The target is the gamma-butyrobetaine hydroxylase-like N-terminal domain-containing protein from Planctomycetia.

Target sequence: MDAPKSIEASRDDRELRITWNDGHQSAYGFKYLREQCQCAQCVDEITGELLLDPDSVPTDIQINDAKLVGNYALKIIWSNGHDTGLYTWIRLRELCHSSTGQQPPTGTDD

Starting nanobody, numbered sequentially along its chain: QVKLEESGGGLVQAGGSLRLSCAASGRTSSIDEVGWFRQTPGKERELVAAIEMSDGDTHYADSVKGRFTISRDNAKSTVYLQMNSLKPEDTAVYYCAALNRRPLSLYWGPGTQVTVSS

Folding the sequences together gives this model.
Amino acid sequence: MDAPKSIEASRDDRELRITWNDGHQSAYGFKYLREQCQCAQCVDEITGELLLDPDSVPTDIQINDAKLVGNYALKIIWSNGHDTGLYTWIRLRELCHSSTGQQPPTGTDD
Amino acid sequence: QVKLEESGGGLVQAGGSLRLSCAASGRTSSIDEVGWFRQTPGKERELVAAIEMSDGDTHYADSVKGRFTISRDNAKSTVYLQMNSLKPEDTAVYYCAALNRRPLSLYWGPGTQVTVSS
């Protein structure tokens, strides 16, 4: 499993950028990344139901702080106070494929 | 902006000790936290130990508590991992990582191999 070579956030572009050890590069908008949080406040642990209201996430949300935590994760502390989000290296790579992955042939989501 | 280089890896017998070094260059005054990670083939990198550069606070994976110690040398911009009572399951490539929080960035060193023979 590939690991990140570097991670850099841009406040001006409102995105997190990752360079991976295989040379792939990915970028995640902050709002998108916040919406993808899988902590117990955002996703029901039993049903998998989305508890987070996407409209409650500000379009200008920022990363205020971060910590290295657990075995393979980055904890992100968001500017709106949300601080329970852990992002594993595997999760971030999966989100890269989803956010930059194969779009439907019609391009309906772009 | 920050460059890291690990050293001190090698082959050691079970029960032995190694001391890894992570030398930082560049904008080292901006580093907020340094962590040591390890990786075996086919698995994710696992955090082993981390040190908060502002107050020296540390934390460790349960699998290494009591055996590994992370420390820093303020004068040399270097972070160390003292590994004692090594076990074959400690065999891995060990990476240091530097976290800057404002703006957020994380950089890794190229890694150093530690091999513990039974």
């Amino acid at each position: 499993m590939d690991a990140p070579k570097s991670i850099e956030a841009s406040r001006d572009d409102r995105e997190l950028r990752i360079t991976w050890n295989d040379g792939h590069q990915s970028a995640y908008g902050f709002k998108y990344l916040r919406e993808q949080c899988q902590c117990a406040q955002c996703v029901d642990e039993i049903t998998g139901e989305l508890l987070l209201d996407p409209d409650s996430v500000p379009t200008d949300i920022q990363i205020n702080d971060a910590k290295l935590v657990g075995n393979y994760a980055l904890k992100i502390i968001w500017s709106n106070g949300h601080d329970t989000g852990l992002y594993t290296w595997i999760r971030l790579r999966e989100l890269c494929h989803s956010s930059t992955g194969q779009q439907p042939p019609t391009g309906t989501d772009d | 902006q920050v460059k890291l280089e690990e050293s001190g890896g090698g082959l050691v017998q079970a029960g032995g000790s190694l001391r890894l070094s992570c030398a930082a260059s560049g904008r080292t005054s901006s580093i907020d936290e340094v962590g040591w990670f390890r990786q075996t083939p086919g698995k994710e990198r696992e955090l082993v130990a981390a040190i908060e550069m502002s107050d020296g606070d540390t934390h460790y994976a349960d699998s290494v508590k009591g055996r590994f110690t992370i420390s820093r040398d303020n004068a040399k911009s270097t972070v160390y991992l003292q590994m004692n009572s090594l076990k074959p399951e400690d065999t891995a490539v060990y990476y240091c990582a530097a976290l800057n929080r404002r703006p957020l960035s994380l950089y890794w060193g190229p890694g150093t191999q530690v091999t513990v023979s039974s």

All structures and binding changes here come from a computational model that judges predicted interfaces, and none is measured.

Do the binder mutations V34→F and P103→E bring about stronger binding than that of the starting design?

No, predicted binding weakens, so the starting design remains the template on which the next round builds. V34 in CDR1 only grazes target L68, and P103 in CDR3 only grazes target A9. The variant cannot be placed reliably on the target. Added bulk at 34 or the loss of proline's stiffness at 103 could be responsible.

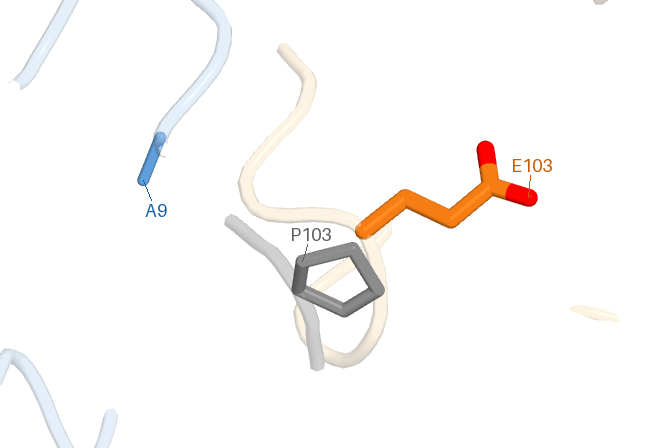
P103→E near target A9, with the variant laid onto the earlier pose, the old side chain gray, the new one orange and the target blue. Throughout, dashed lines are the polar contacts of just the one model drawn; the text follows the consensus of the predictions, so the two can differ.

Are R101→L and S105→H, both in CDR3, likely to improve, impair or maintain binding?

They likely impair it and are dropped. The binder's R101 forms a salt bridge with target D65 and a hydrogen bond to the backbone of A66, though it sits near the like charge of K67. Binder S105 rests against target E8. Leucine cannot make arginine's polar contacts, but the variant's position is uncertain and neither mutation can be singled out.

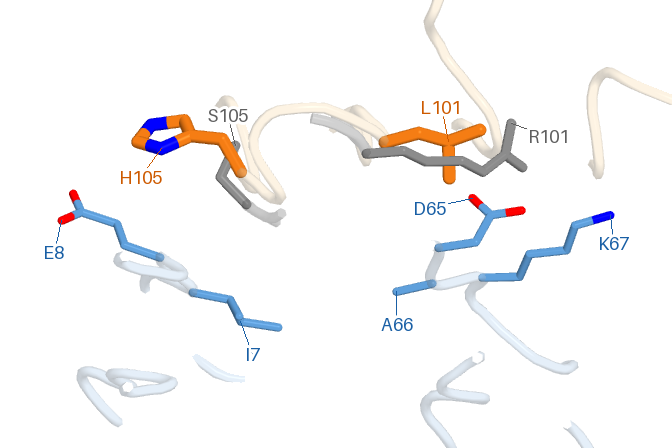
R101→L and S105→H with target I7, E8, D65, A66 and K67.

What is the expected binding outcome of R101→E with L104→Y?

Probably diminished binding, so the template stays. The binder's L104 in CDR3 pairs its backbone with target A9 and nestles among A9, I63 and A66. The model finds no dependable arrangement for the variant. Tyrosine may be too large for that spot, and glutamate at 101 could repel target D65.

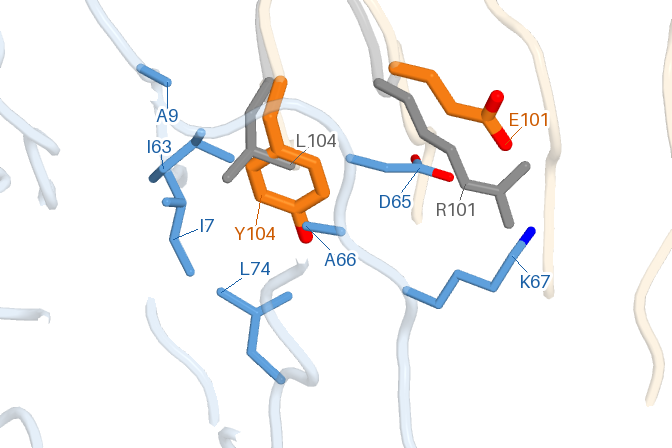
L104→Y and R101→E with target residues including A9, I63, D65 and A66.

Does E33→H in CDR1 give stronger binding than the template's?

No, modelled binding weakens, and the mutation is set aside. The binder's E33 lies against target L68 and hydrogen-bonds to its backbone. With histidine there, the complex is uncertain, which suggests that histidine alone cannot replace this attachment.

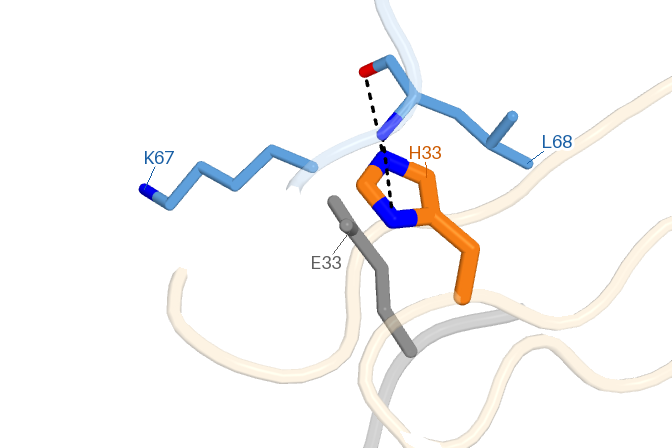
E33→H beside target K67 and L68.

Is L106→F in CDR3 likely to improve, impair or maintain binding?

It likely impairs it, leaving the template unchanged. The binder's L106 makes a backbone hydrogen bond with target I7 and tucks its side chain against I7, L68 and W89. Phenylalanine is also hydrophobic, but no trustworthy complex emerges. The larger ring may not fit the way this template sits on the target.

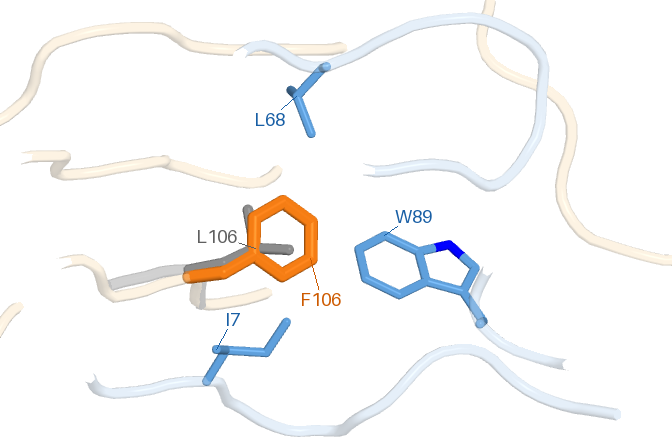
L106→F with target I7, L68 and W89.

What is the expected outcome of E33→H together with G35→Y, both in CDR1?

Probably much improved binding, and this variant becomes the template. The binder's G35 hardly reaches target L68, whereas Y35 lies against it and hydrogen-bonds to its backbone, the role E33 used to fill. H33 instead bonds to the backbone of target A66 and leans on K67.

The whole nanobody shifts. In its framework, F37 gains contact with target N71, E44 trades target Y72 for M1, and E46 leaves target N71 and Y72. Binder D32 comes near the like charge of target D65. Since E33→H alone lowers predicted binding, the gain appears to need the tyrosine, perhaps because it takes over L68 and frees histidine to work elsewhere.

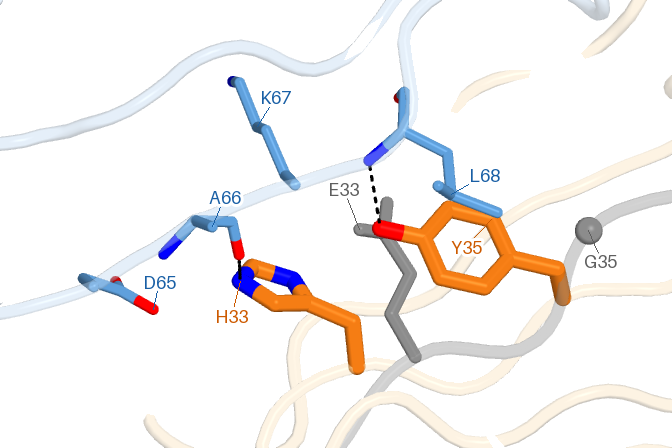
E33→H and G35→Y with target D65, A66, K67 and L68.

Do Y35→F and L106→V bring about stronger binding than the template's?

No, predicted binding weakens sharply, and both are discarded. Phenylalanine keeps the ring of binder Y35 but lacks the hydroxyl available to bond with the backbone of target L68. Valine shortens the side chain with which binder L106 meets target I7. The variant has no reliable placement, and either loss could matter.

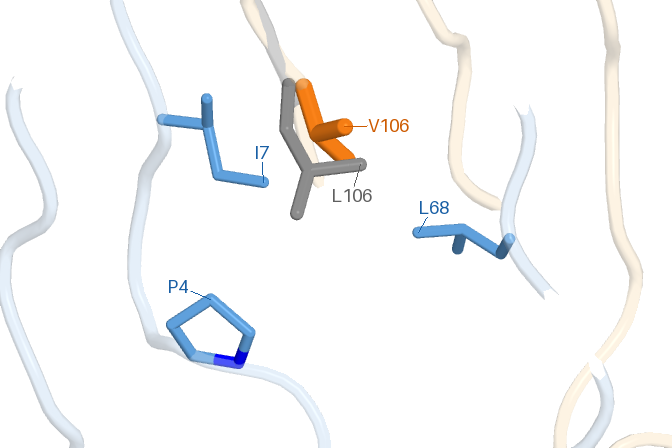
L106→V near target P4, I7 and L68, with the variant laid onto the earlier pose.

Are Y35→L and R101→Q likely to improve, impair or maintain binding?

They likely impair it greatly and are not kept. In this template the binder's R101 rests on target N64 and D65 without its earlier salt bridge, so glutamine has no such bridge to break. Leucine removes both the ring and the hydroxyl that binder Y35 offers target L68. That is the more obvious suspect, though the uncertain complex cannot settle it.

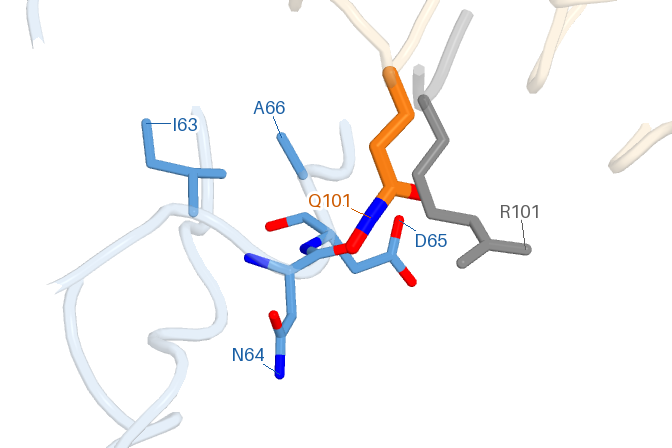
R101→Q with target I63, N64, D65 and A66.

What is the expected outcome of R101→M with S105→R?

Probably much improved binding, making this the new template. Binder residue 101 moves from target N64 and D65 to D65 and A66, where a flexible, uncharged methionine may settle more easily. Binder S105 only brushes target I7 and E8, while R105 lies along E8 and forms a salt bridge with it.

Elsewhere, binder H33 gains a hydrogen bond to target D65, binder D32 is no longer close to that acid, and binder W108 loses a hydrogen bond to the backbone of target K5. Moving the positive charge next to E8 is a plausible benefit, but the two mutations share the credit.

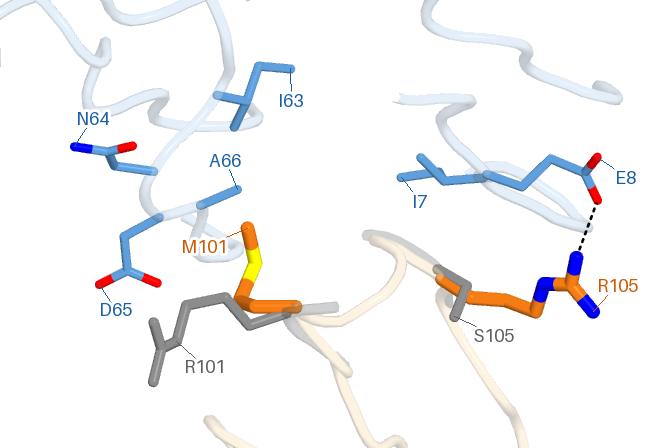
R101→M and S105→R with target residues including E8, N64, D65 and A66.

Does Y35→L on its own give stronger binding than the template's?

No, computed binding weakens greatly, so tyrosine stays. Leucine could offer hydrophobic contact to target L68, but its side chain cannot hydrogen-bond to that backbone, and the model no longer places the binder with confidence. This mutation could by itself account for the earlier drop with R101→Q.

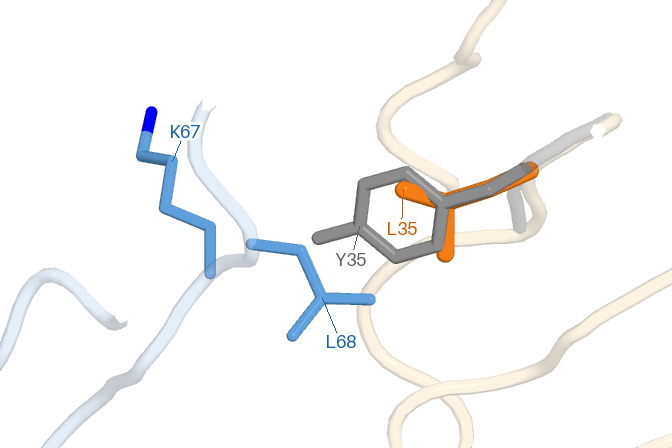
Y35→L beside target K67 and L68, with the variant laid onto the earlier pose.

Is L99→M in CDR3 likely to improve, impair or maintain binding?

It likely improves it and joins the template. The binder's L99 touches target A66 and K67, while M99 touches A66 and L68. An unbranched chain may reach the hydrophobic L68 more easily. Binder L104 also gains contact with target E8, although binder D32 returns to the vicinity of the like-charged target D65.

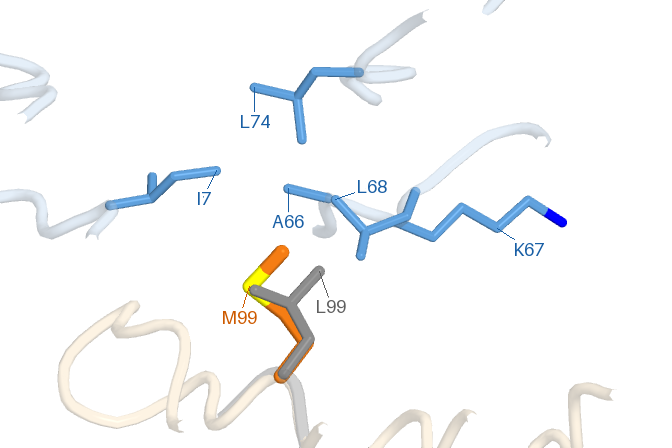
L99→M with target I7, A66, K67, L68 and L74.

What is the expected outcome of Y35→I?

Probably greatly diminished binding, and the template is retained. Like leucine, isoleucine has neither a ring to lay against target L68 nor a hydroxyl for its backbone, and the binding position again becomes uncertain. Hydrophobicity alone seems insufficient at binder position 35.

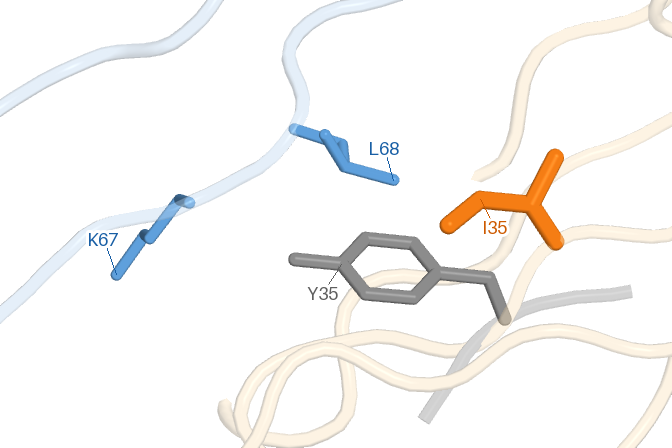
Y35→I beside target K67 and L68.

Does L104→I bring about stronger binding than the template's?

No, predicted binding roughly matches it, and leucine is kept. Binder I104 preserves the backbone hydrogen bond with target A9 and the contacts with A9 and I63, while exchanging E8 for D65. Binder M99 loses touch with target L68. The site seems to tolerate different branching in a hydrophobic side chain of the same size.

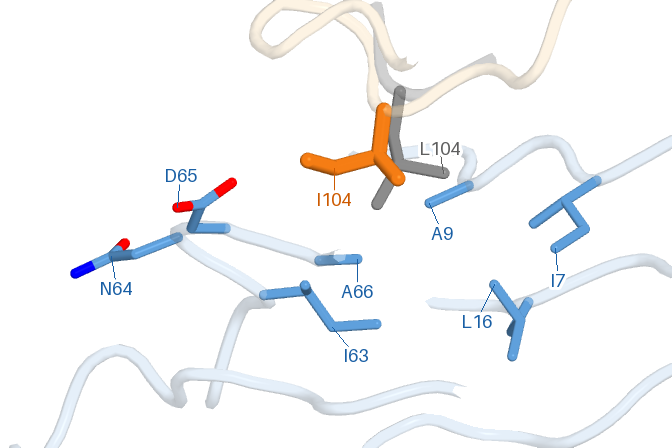
L104→I with target residues including A9, L16, I63 and D65.

Are L104→P and L106→V likely to improve, impair or maintain binding?

They likely impair it severely, and neither is adopted. Binder L104 and L106 hydrogen-bond through their backbones to A9 and I7, along the edge of a target strand. Proline has no backbone NH and could disrupt this pairing, while valine reaches less far toward I7. With no credible complex to inspect, the blame cannot be divided.

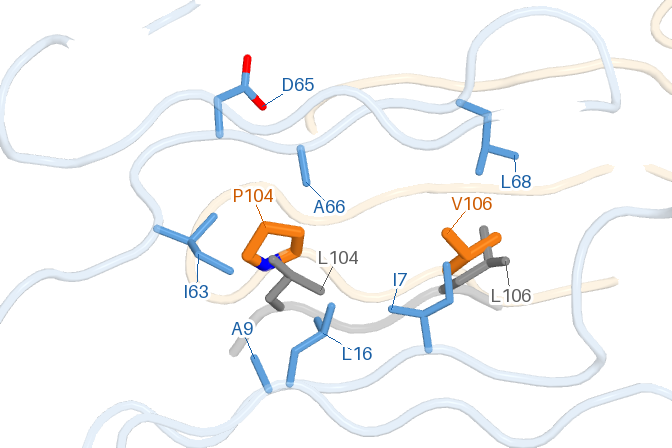
L104→P and L106→V near target I7, A9, I63 and L68, with the variant laid onto the earlier pose.

What is the expected outcome of L106→F on the present template?

Probably improved binding, and it is carried forward. Binder F106 keeps leucine's backbone bond and side-chain contact with target I7, and also reaches target L68. Binder L104 gains contact with target L16. A backbone hydrogen bond to target N71 passes from binder R45 to L47, binder F37 leaves N71, and binder D32 moves away from target D65.

The same mutation lowers predicted binding in the starting design, where L106 already touches target L68 and W89. Here leucine meets only I7, so the shifted binder may have left room for a ring.

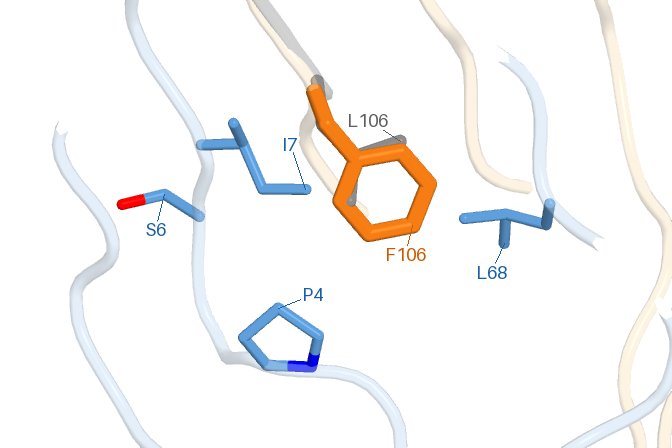
L106→F with target P4, S6, I7 and L68.

Do L104→V and F106→H give stronger binding than the template's?

No, modelled binding weakens greatly, and both are left behind. Valine shortens the binder side chain lying among target E8, A9, L16 and I63. Histidine offers a polar ring to the hydrophobic target I7 and L68. Either could loosen the fit, and the variant's placement is too doubtful to tell which.

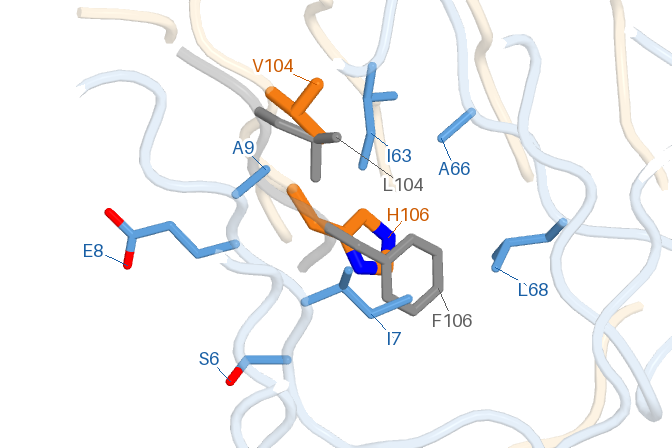
L104→V and F106→H with target residues including I7, A9, I63 and L68.

Is L104→W likely to improve, impair or maintain binding?

It likely impairs it greatly, so leucine remains. The model cannot seat the variant reliably. Tryptophan is probably too bulky for the space by target A9, L16 and I63, and could force the binder's backbone away from A9. That fits the tolerance of isoleucine and the predicted drop in the pair containing L104→Y.

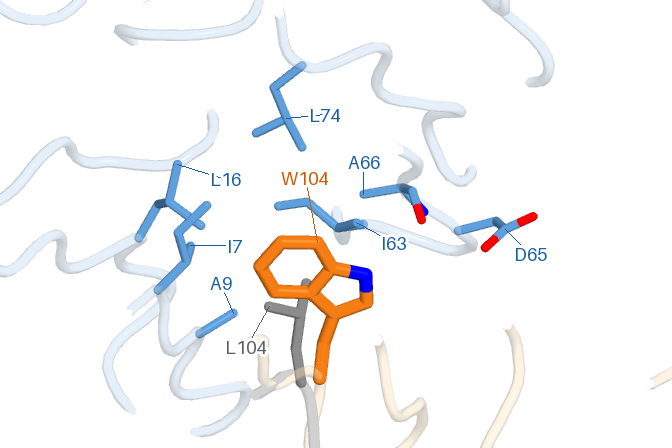
L104→W with target residues including A9, L16, I63 and L74.

What is the expected outcome of the reversion H33→E?

Probably greatly diminished binding, and histidine is retained. Binder H33 hydrogen-bonds to target D65 and rests against K67, whereas the glutamate variant has no convincing placement. Glutamate suits the starting arrangement, where it bonds to the backbone of target L68. With binder Y35 now in that role, it may instead face repulsion from D65.

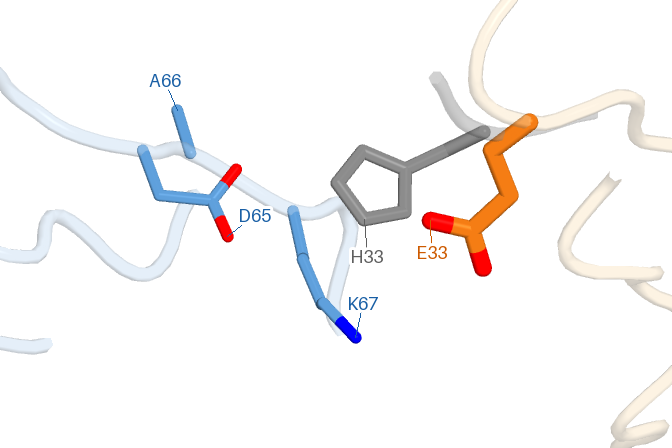
H33→E with target D65, A66 and K67.

Which design comes out best overall?

It is the template carrying E33→H, G35→Y, L99→M, R101→M, S105→R and L106→F. It has a confidently modelled interface and is predicted to bind far better than the starting design.

Final sequence: QVKLEESGGGLVQAGGSLRLSCAASGRTSSIDHVYWFRQTPGKERELVAAIEMSDGDTHYADSVKGRFTISRDNAKSTVYLQMNSLKPEDTAVYYCAAMNMRPLRFYWGPGTQVTVSS

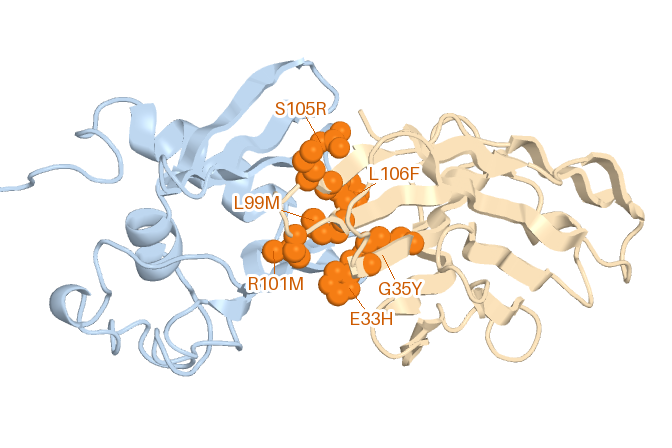
The whole final complex, with the target pale blue, the binder pale orange and side chains that differ from the start as orange spheres.

What does this target want from a binder?

In CDR1, the predictions favor tyrosine at 35, to cover target L68 and bond to its backbone, together with histidine at 33, to meet target D65 and K67. In CDR3, they favor backbone pairing with target A9 and I7, with leucine or isoleucine at 104 and, in the shifted arrangement, phenylalanine at 106 to span I7 and L68.

Methionines at binder positions 99 and 101 suit the surface around target A66. The support for M101 is shared with R105, whose salt bridge to target E8 is not evident in the final model. The binder's framework completes the interface: F37 meets target L68, L47 meets G70 and N71, and E44, R45 and W108 hold the target's N-terminal residues.

The predictions argue against leucine or isoleucine at 35, tryptophan at 104, and glutamate at 33 once Y35 is present. Proline, valine or tyrosine at 104 and valine or histidine at 106 also look unfavorable, though they appear only alongside other mutations. Preferences at 33 and 106 reverse as the rest of the binder changes, so each side chain is best judged in the template that will carry it.